How does a small helical protein grip a surface that is oily in some places and charged or polar in others? That is the problem posed by this site on an NAD(P)H-binding protein from Paracoccaceae, where a helix bearing hydrophobic and basic side chains lies among loops.

The target sequence: MTKQNLVIFGASGNCGQWAVKSAIAQGYNVRVLIRPGSKADFPDGVEIMHGDVVDAQTVDRAVQGQGAVLSCLGIKRKSASNPWSPVVSPVDLAEQSAKNIVAAMKRHGVERVVSISAAGVAESWSQINPVMRFLVKSSNVSVAYHDLAKMEQVYKDSGLDSLALRPVTLVDGEATGDARIVERYRLSSKINRADVGHYMVEAITRKSPYSAPAEMISAT

The starting binder, a three-helix design of 90 residues: MSKESEEAKEAAKIGIKILEETFEALYKYLSTLSSGEALKLLEKAKEALKEEIEELKKEDSEEAKEYLEAMEPIYEIIEELIEYYRKKIQ

The two are predicted to dock like this:
């Protein structure tokens, strides 16, 4: 019954917690990998493993027996609300984690992964507004964008059935069900973190293979 | 005014508000840094904004005009801040 088994990396983060909630609601057996000492709390029945995504052996164990992977990983700054604050995680956290995840997926015959990227990563840079480009280039958000671009390339080169989601401006709120693919990121474009989590889980059920390696998504 | 022009004008208003709020936050953050670190951050911000201004000047759109009108004064303020911190170091 491995198709009912779903491992979620980055589950303690805002989008990750919504992905866990949505996966449970859709009847998946959810496994999460969280760092030792994390205070993240999860609903009853979630299988909790402890370890670091940059440890290849830990990721290998986490992927074993799973039907698909969700990845909600990204670098951390000292202050999440301050784009100029220092990066306090590895600057290549998403890239390194993707390499470990791909290796584990190939070893255990797991073919499908959905990951969270951002609008403006890689070739979508030309599709975002100049204010966002200024913010990215002037700050440590650029470190995140570089890392996510490398993450996307790792999944793209893997030969696995991979989809990177590039959400527009993330906001808080209940799921609306309105998330859809868009071709342009407008500053008025928003998507609830709950909708990103829901969209990730729904993507697992799509026909194999995914029709594109990445999708820019918005709810407005 | 067409629907597309109205959408571009509304997007520009939101963008300009976010730009001004972002610059205000940057300005407050500078006060927590040494003069050398503040100068380094300001020079990075100046170069990033210069690049966006130059790209916007290549566009013939009402949205681009709105962004330029907001960005050019901020660019001048950044230049003044750079001069301020250079003198403070010397």

Nothing here is measured: every structure and effect is a computational prediction. Each variant is built on the best design so far, called the reference. Residues mentioned below belong to the binder if numbered under 80, and otherwise to the target.

## Variant 1: positions 14 and 48

Methionine goes in place of both Ile14, which grazes the target's Leu187 and Ser188, and Ala48, which sits against Phe134, Lys137 and Ser138. This presumably makes the binder far inferior to the reference. No reliable binding arrangement emerges. Position 48 may lack room for a long side chain, though either substitution could be responsible.

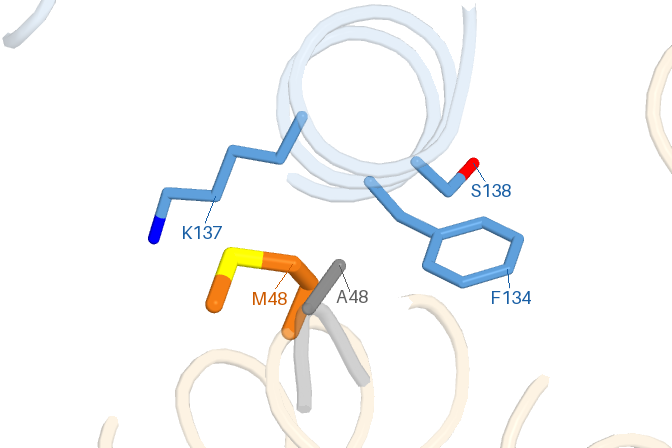
Methionine in place of Ala48 beside Phe134, Lys137 and Ser138, with the old side chain gray, the new one orange and the target blue. Throughout, dashed lines are the polar contacts of just the one model drawn; the description keeps to bonds found in a majority of the models.

## Variant 2: positions 7 and 29

Lysine goes in place of Glu7, which has no lasting target contact, and phenylalanine in place of Tyr29, which rests on Asn82 and Trp84. The modelled interface is plausibly less stable. Phe29 keeps Trp84 but loses Asn82, so the tyrosine hydroxyl may suit this polar loop. Lys7 stays clear of the target, although its reversed charge could matter.

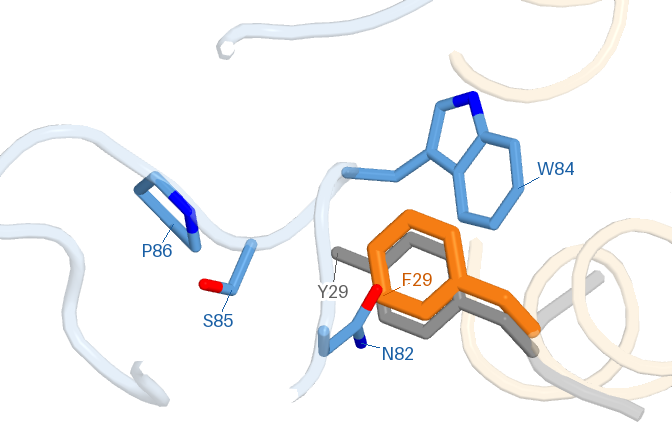
Phenylalanine in place of Tyr29, near the target's Asn82 and Trp84.

## Variant 3: positions 52 and 71

Here we have lysine in place of Glu52 and glutamine in place of Met71. Both original residues touch Pro130, and Glu52 also meets Phe134 and forms salt bridges with Arg133 and Lys137. The predicted result is a large setback. The complex has no dependable geometry, perhaps because lysine faces like charges while glutamine makes a hydrophobic contact polar.

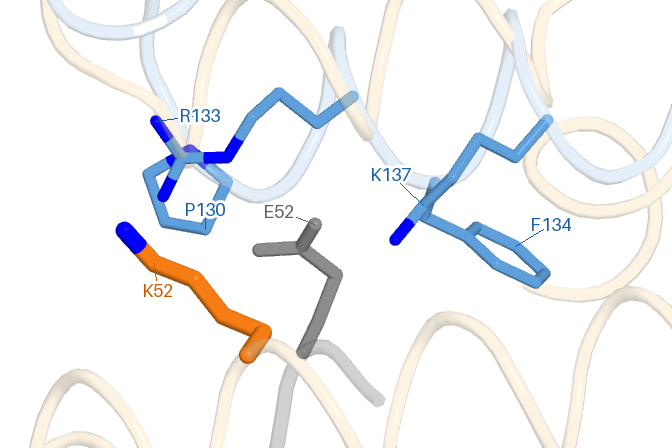
Lysine in place of Glu52, overlaid on the earlier design's pose, with the target's Pro130, Arg133, Phe134 and Lys137.

## Variant 4: positions 19 and 25

Isoleucine goes in place of Leu19, which contacts Val131 and Phe134, and lysine in place of Ala25, at the fringe of Trp84. Predicted binding suffers badly. Lys25 hydrogen-bonds to the backbone of Ser81, but Ile19 retains only Val131. Branching closer to the backbone may cost it the reach to Phe134.

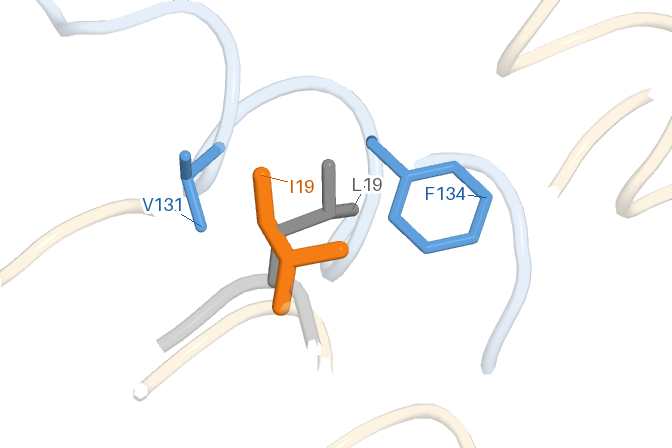
Isoleucine in place of Leu19, with the target's Val131 and Phe134.

## Variant 5: positions 26 and 56

This variant has methionine in place of Leu26, a neighbor of Trp84, and phenylalanine in place of Leu56, a neighbor of Pro130. Affinity is expected to decrease. Both keep their partners, but Ala48 loses Ser138 and Glu52 loses Phe134, while other contacts form. The larger ring at 56 may nudge the binder's second helix out of position.

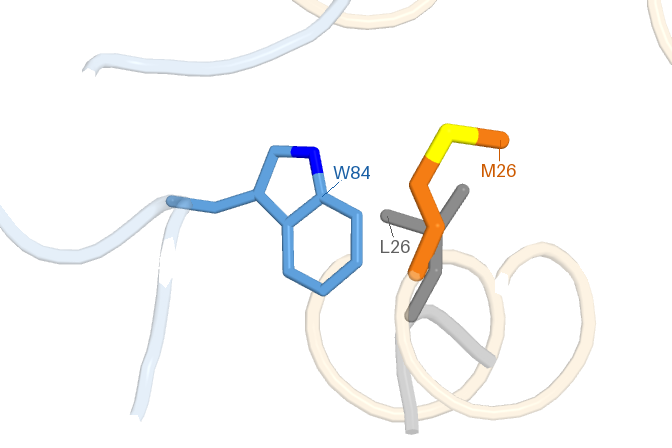
Methionine in place of Leu26, beside the target's Trp84.

## Variant 6: positions 7 and 44

Lysine in place of the non-contacting Glu7 returns, now with tryptophan in place of Lys44, which touches Ser138. The binder is predicted to be inferior to the reference. Trp44 lies against Ser138 and Ser139 and hydrogen-bonds to the Lys137 backbone, while Glu52 loses Pro130. A bulky ring may suit this polar spot poorly, but Lys7 could also contribute.

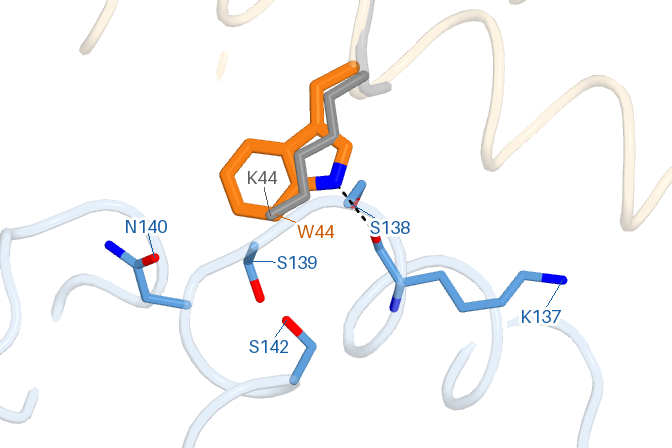
Tryptophan in place of Lys44, near the target's Lys137, Ser138 and Ser139.

## Variant 7: positions 14 and 25

Leucine goes in place of Ile14 and asparagine in place of Ala25. The old residues only brush the target, Ile14 at Leu187 and Ser188, and Ala25 at Trp84. The modelled interface is plausibly more stable. Both replacements settle against those same partners, probably because each extends into space left unfilled. The pair is carried forward as the new reference.

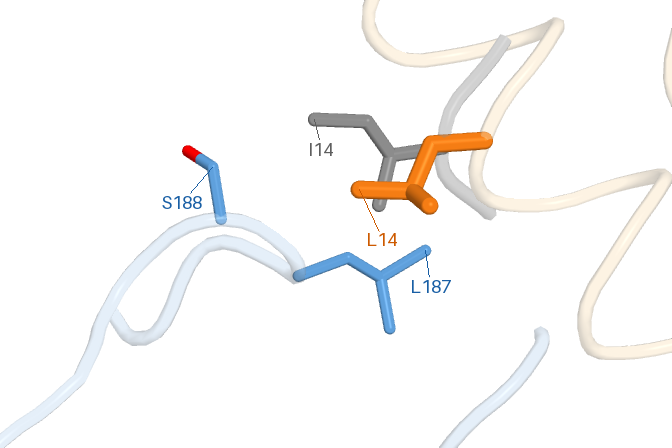
Leucine in place of Ile14, beside the target's Leu187 and Ser188.

## Variant 8: positions 48, 51 and 52

Glycine goes in place of Ala48, isoleucine in place of Glu51 and glutamine in place of Glu52. Ala48 nestles against Phe134, Lys137 and Ser138, both glutamates pair with Lys137, and Glu52 also pairs with Arg133. The prediction is a major setback. Gly48 hardly reaches the target, Ile51 disengages, and Gln52 touches Arg133 and Phe134 without salt bridges. Lost charge pairing, thinner packing and glycine's tendency to loosen helices may all contribute.

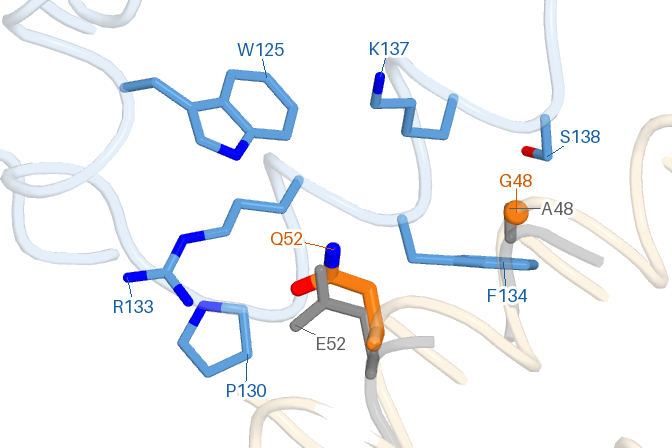
Glutamine in place of Glu52 and glycine in place of Ala48, facing the target's Arg133, Phe134, Lys137 and Ser138.

## Variant 9: positions 41 and 45

Arginine goes in place of Leu41, which leans on Trp84, and valine in place of Ala45, which skims Phe134 and Ser138. Computed binding suffers heavily. Yet Arg41 keeps Trp84 and hydrogen-bonds to Asn140 and the Ser138 backbone, while Val45 meets Phe134 and Ser138 more fully. These contacts don't explain the loss. Partly burying a charge, or placing valine in a helix, could be costly.

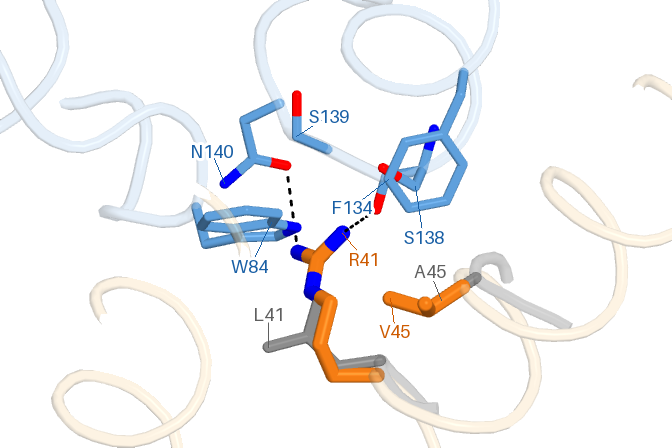
Arginine in place of Leu41 and valine in place of Ala45, with the target's Trp84, Phe134, Ser138 and Asn140.

## Variant 10: positions 45 and 49

Next come tyrosine in place of Ala45, just within reach of Phe134 and Ser138, and lysine in place of Leu49, which presses on Phe134. Predicted affinity falls steeply. No trustworthy bound structure results. A rigid ring may crowd position 45, and lysine brings charge to a contact that was hydrophobic.

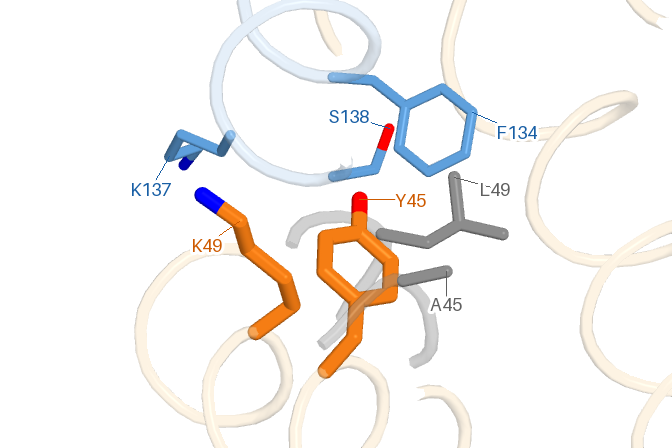
Tyrosine in place of Ala45 and lysine in place of Leu49, overlaid on the earlier design's pose near the target's Phe134, Lys137 and Ser138.

## Variant 11: positions 44 and 49

Asparagine goes in place of Lys44, which in this reference touches Ser138 and hydrogen-bonds to Ser142 and the Ser139 backbone. Tryptophan goes in place of Leu49, next to Phe134. The binder is presumably much inferior to the reference. Asn44 bonds only to the Lys137 backbone, apparently too short for the serines. Trp49 still meets Phe134 but may be oversized.

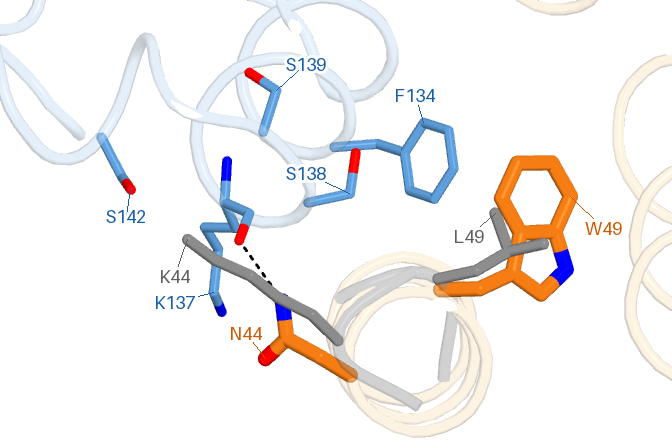
Asparagine in place of Lys44 and tryptophan in place of Leu49, with the target's Phe134, Ser138, Ser139 and Ser142.

## Variant 12: positions 44 and 74

Arginine goes in place of the serine-contacting Lys44, and phenylalanine in place of Ile74, which has no regular target partner. The interface is predicted to be more stable. Arg44 keeps lysine's contacts, lies along Ser139 and adds a hydrogen bond to the Lys137 backbone, likely helped by its length and multiple donors. Phe74 stays off the target but may act through the binder's core. Elsewhere, Phe23 meets Phe134 and Glu63 pairs with Arg184. Both substitutions enter the reference.

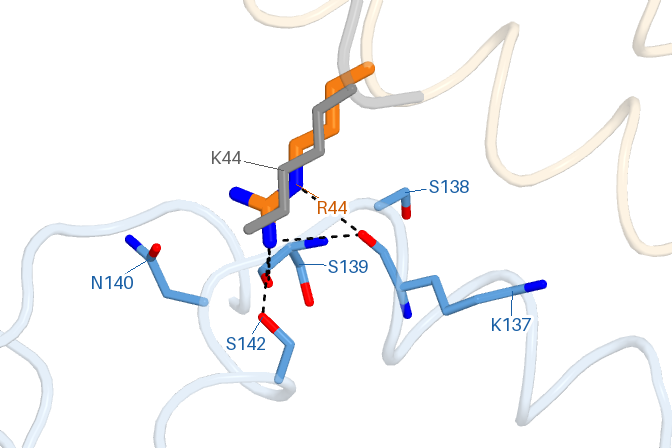
Arginine in place of Lys44, among the target's Lys137, Ser138, Ser139 and Ser142.

## Variant 13: positions 14 and 26

Phenylalanine goes in place of Leu14, which contacts Leu187 and Ser188, and alanine in place of Leu26, which contacts Trp84. This is a large predicted setback. Both positions keep their partners, while Met71 loses Val131. Alanine may cover too little of the tryptophan, or phenylalanine may be too bulky.

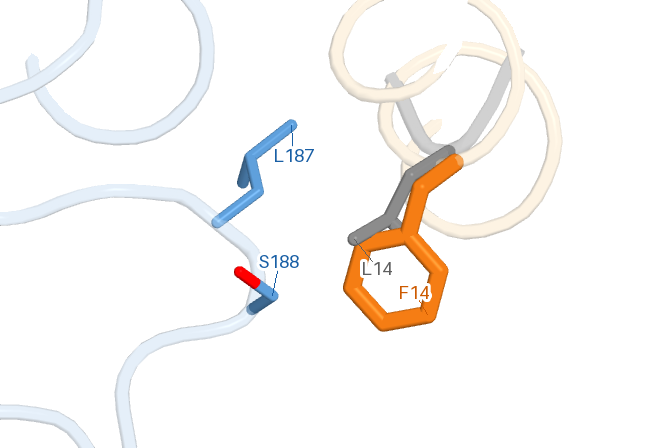
Phenylalanine in place of Leu14, beside the target's Leu187 and Ser188.

## Variant 14: positions 18 and 26

Here leucine goes in place of Ile18, which rests on Leu187, and aspartate in place of Leu26, against Trp84. Modelled binding suffers greatly. Leu18 trades Leu187 for Val131 and Leu135, and Tyr67 loses Leu187 too. Asp26 remains beside Trp84, where shielding a carboxylate from water is probably unfavorable.

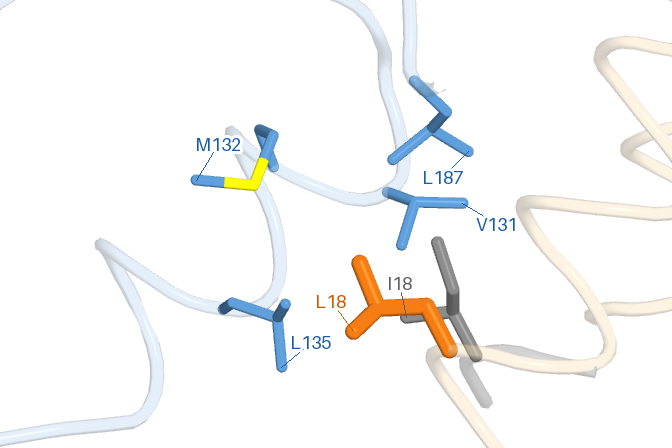
Leucine in place of Ile18, with the target's Val131, Leu135 and Leu187.

## Variant 15: positions 18 and 56

Serine goes in place of Ile18, by Leu187, and tryptophan in place of Leu56, by Pro130. Affinity is expected to drop sharply. Ser18 touches Val131 and Leu187, and Trp56 keeps Pro130, but Glu52 loses Phe134 and the Glu63 salt bridge disappears. Serine offers little hydrophobic surface, and a ring at 56 may again displace its helix.

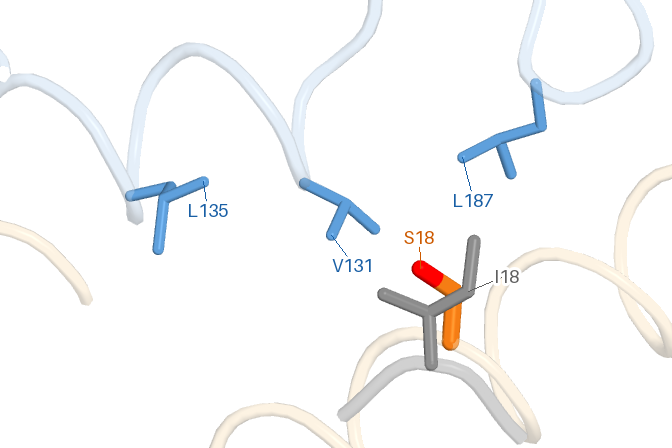
Serine in place of Ile18, near the target's Val131 and Leu187.

## Variant 16: positions 26, 52 and 67

Histidine goes in place of Leu26, valine in place of Glu52 and phenylalanine in place of Tyr67. Leu26 touches Trp84, Glu52 pairs with Arg133 and Lys137, and Tyr67 spans Pro130, Val131 and Leu187. The predicted binding is on par with the reference, which stays unchanged. His26 and Phe67 keep their partners, while Val52 lies against Pro130, Arg133 and Phe134. Its salt bridges thus seem dispensable here, perhaps offset by packing and a new hydrogen bond from Glu55 to Trp125.

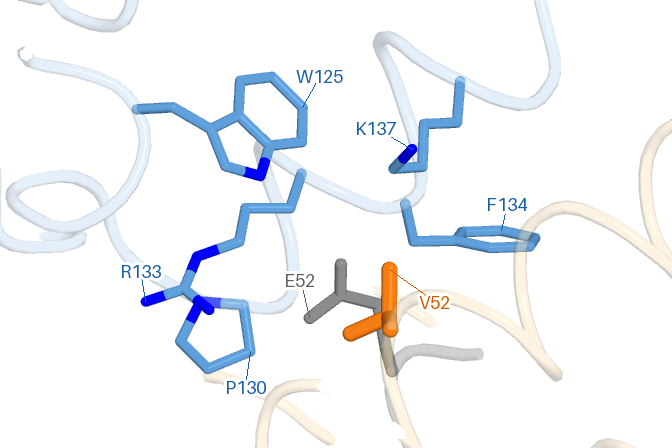
Valine in place of Glu52, facing the target's Pro130, Arg133, Phe134 and Lys137.

## Variant 17: positions 15, 45 and 61

Alanine goes in place of Gly15, methionine in place of Ala45 and threonine in place of Ser61. Gly15 grazes Val131 and Leu187, Ala45 grazes Phe134 and Ser138, and Ser61 sits in a loop without lasting target contact. The computed interface is plausibly more stable. Met45 fits against Phe134 and Ser138, perhaps flexing where valine and tyrosine cannot. Ala15 remains marginal but may steady its helix, and Thr61 stays uninvolved. All three join the reference.

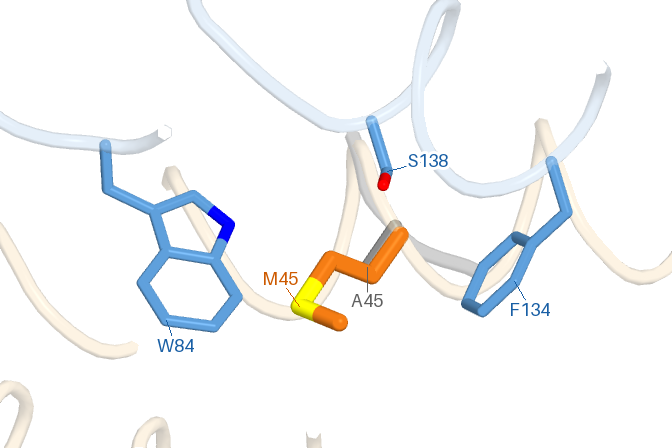
Methionine in place of Ala45, with the target's Trp84, Phe134 and Ser138.

## Variant 18: positions 41 and 78

Arginine goes in place of Leu41, beside Trp84, and alanine in place of Ile78, which has no consistent target contact. The prediction is a setback. Arg41 leaves Trp84 and only skims Asn140. Met45 gains Trp84, but Tyr29 loses its hydrogen bond to that residue's backbone. Leucine probably suits this spot better, though Ala78 may also weaken the binder's own packing.

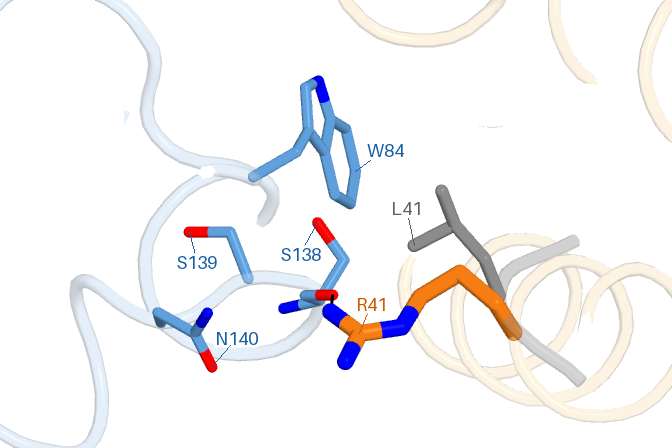
Arginine in place of Leu41, near the target's Trp84 and Asn140.

## What the target wants

The best design is variant 17, predicted to bind far better than the start and with a confidently modelled interface. It carries Leu14, Ala15, Asn25, Arg44, Met45, Thr61 and Phe74.

Its sequence: MSKESEEAKEAAKLAIKILEETFENLYKYLSTLSSGEALKLLERMKEALKEEIEELKKEDTEEAKEYLEAMEPFYEIIEELIEYYRKKIQ

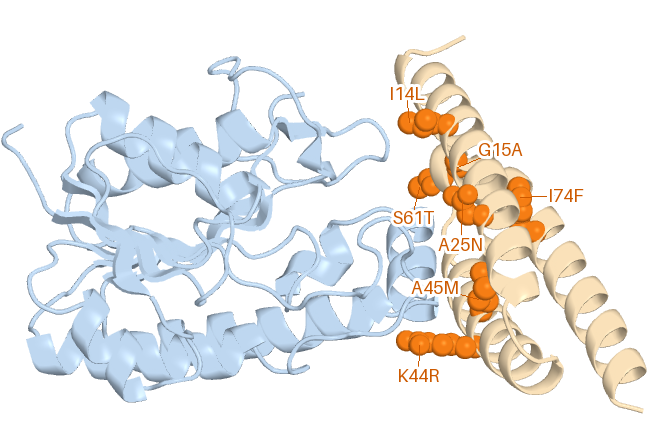
The final complex, with the target pale blue, the binder pale orange and the side chains that differ from the start as orange spheres.

The predictions favor closely fitted, mostly hydrophobic cover for the target's oily residues. Trp84 takes the binder's Thr22, Leu26, Tyr29 and Leu41. Phe134 takes Leu19, Phe23, Met45, Leu49 and a small alanine at 48. Pro130 is covered by Leu56, Tyr67 and Met71, and Leu187 by Leu14, Ile18 and Tyr67.

At the polar edge, they favor a long hydrogen-bond donor, arginine, at 44. Glutamates at 51 and 52 complement the target's Lys137 and Arg133, although valine at 52 is tolerated in one combination.

They disfavor charge at 26, 41 and 49, lysine at 52, rings at 14, 45, 49 and 56, and replacing Ile18, Leu19 or Ala48. Because every variant combines substitutions, these preferences remain inferences about each individual position.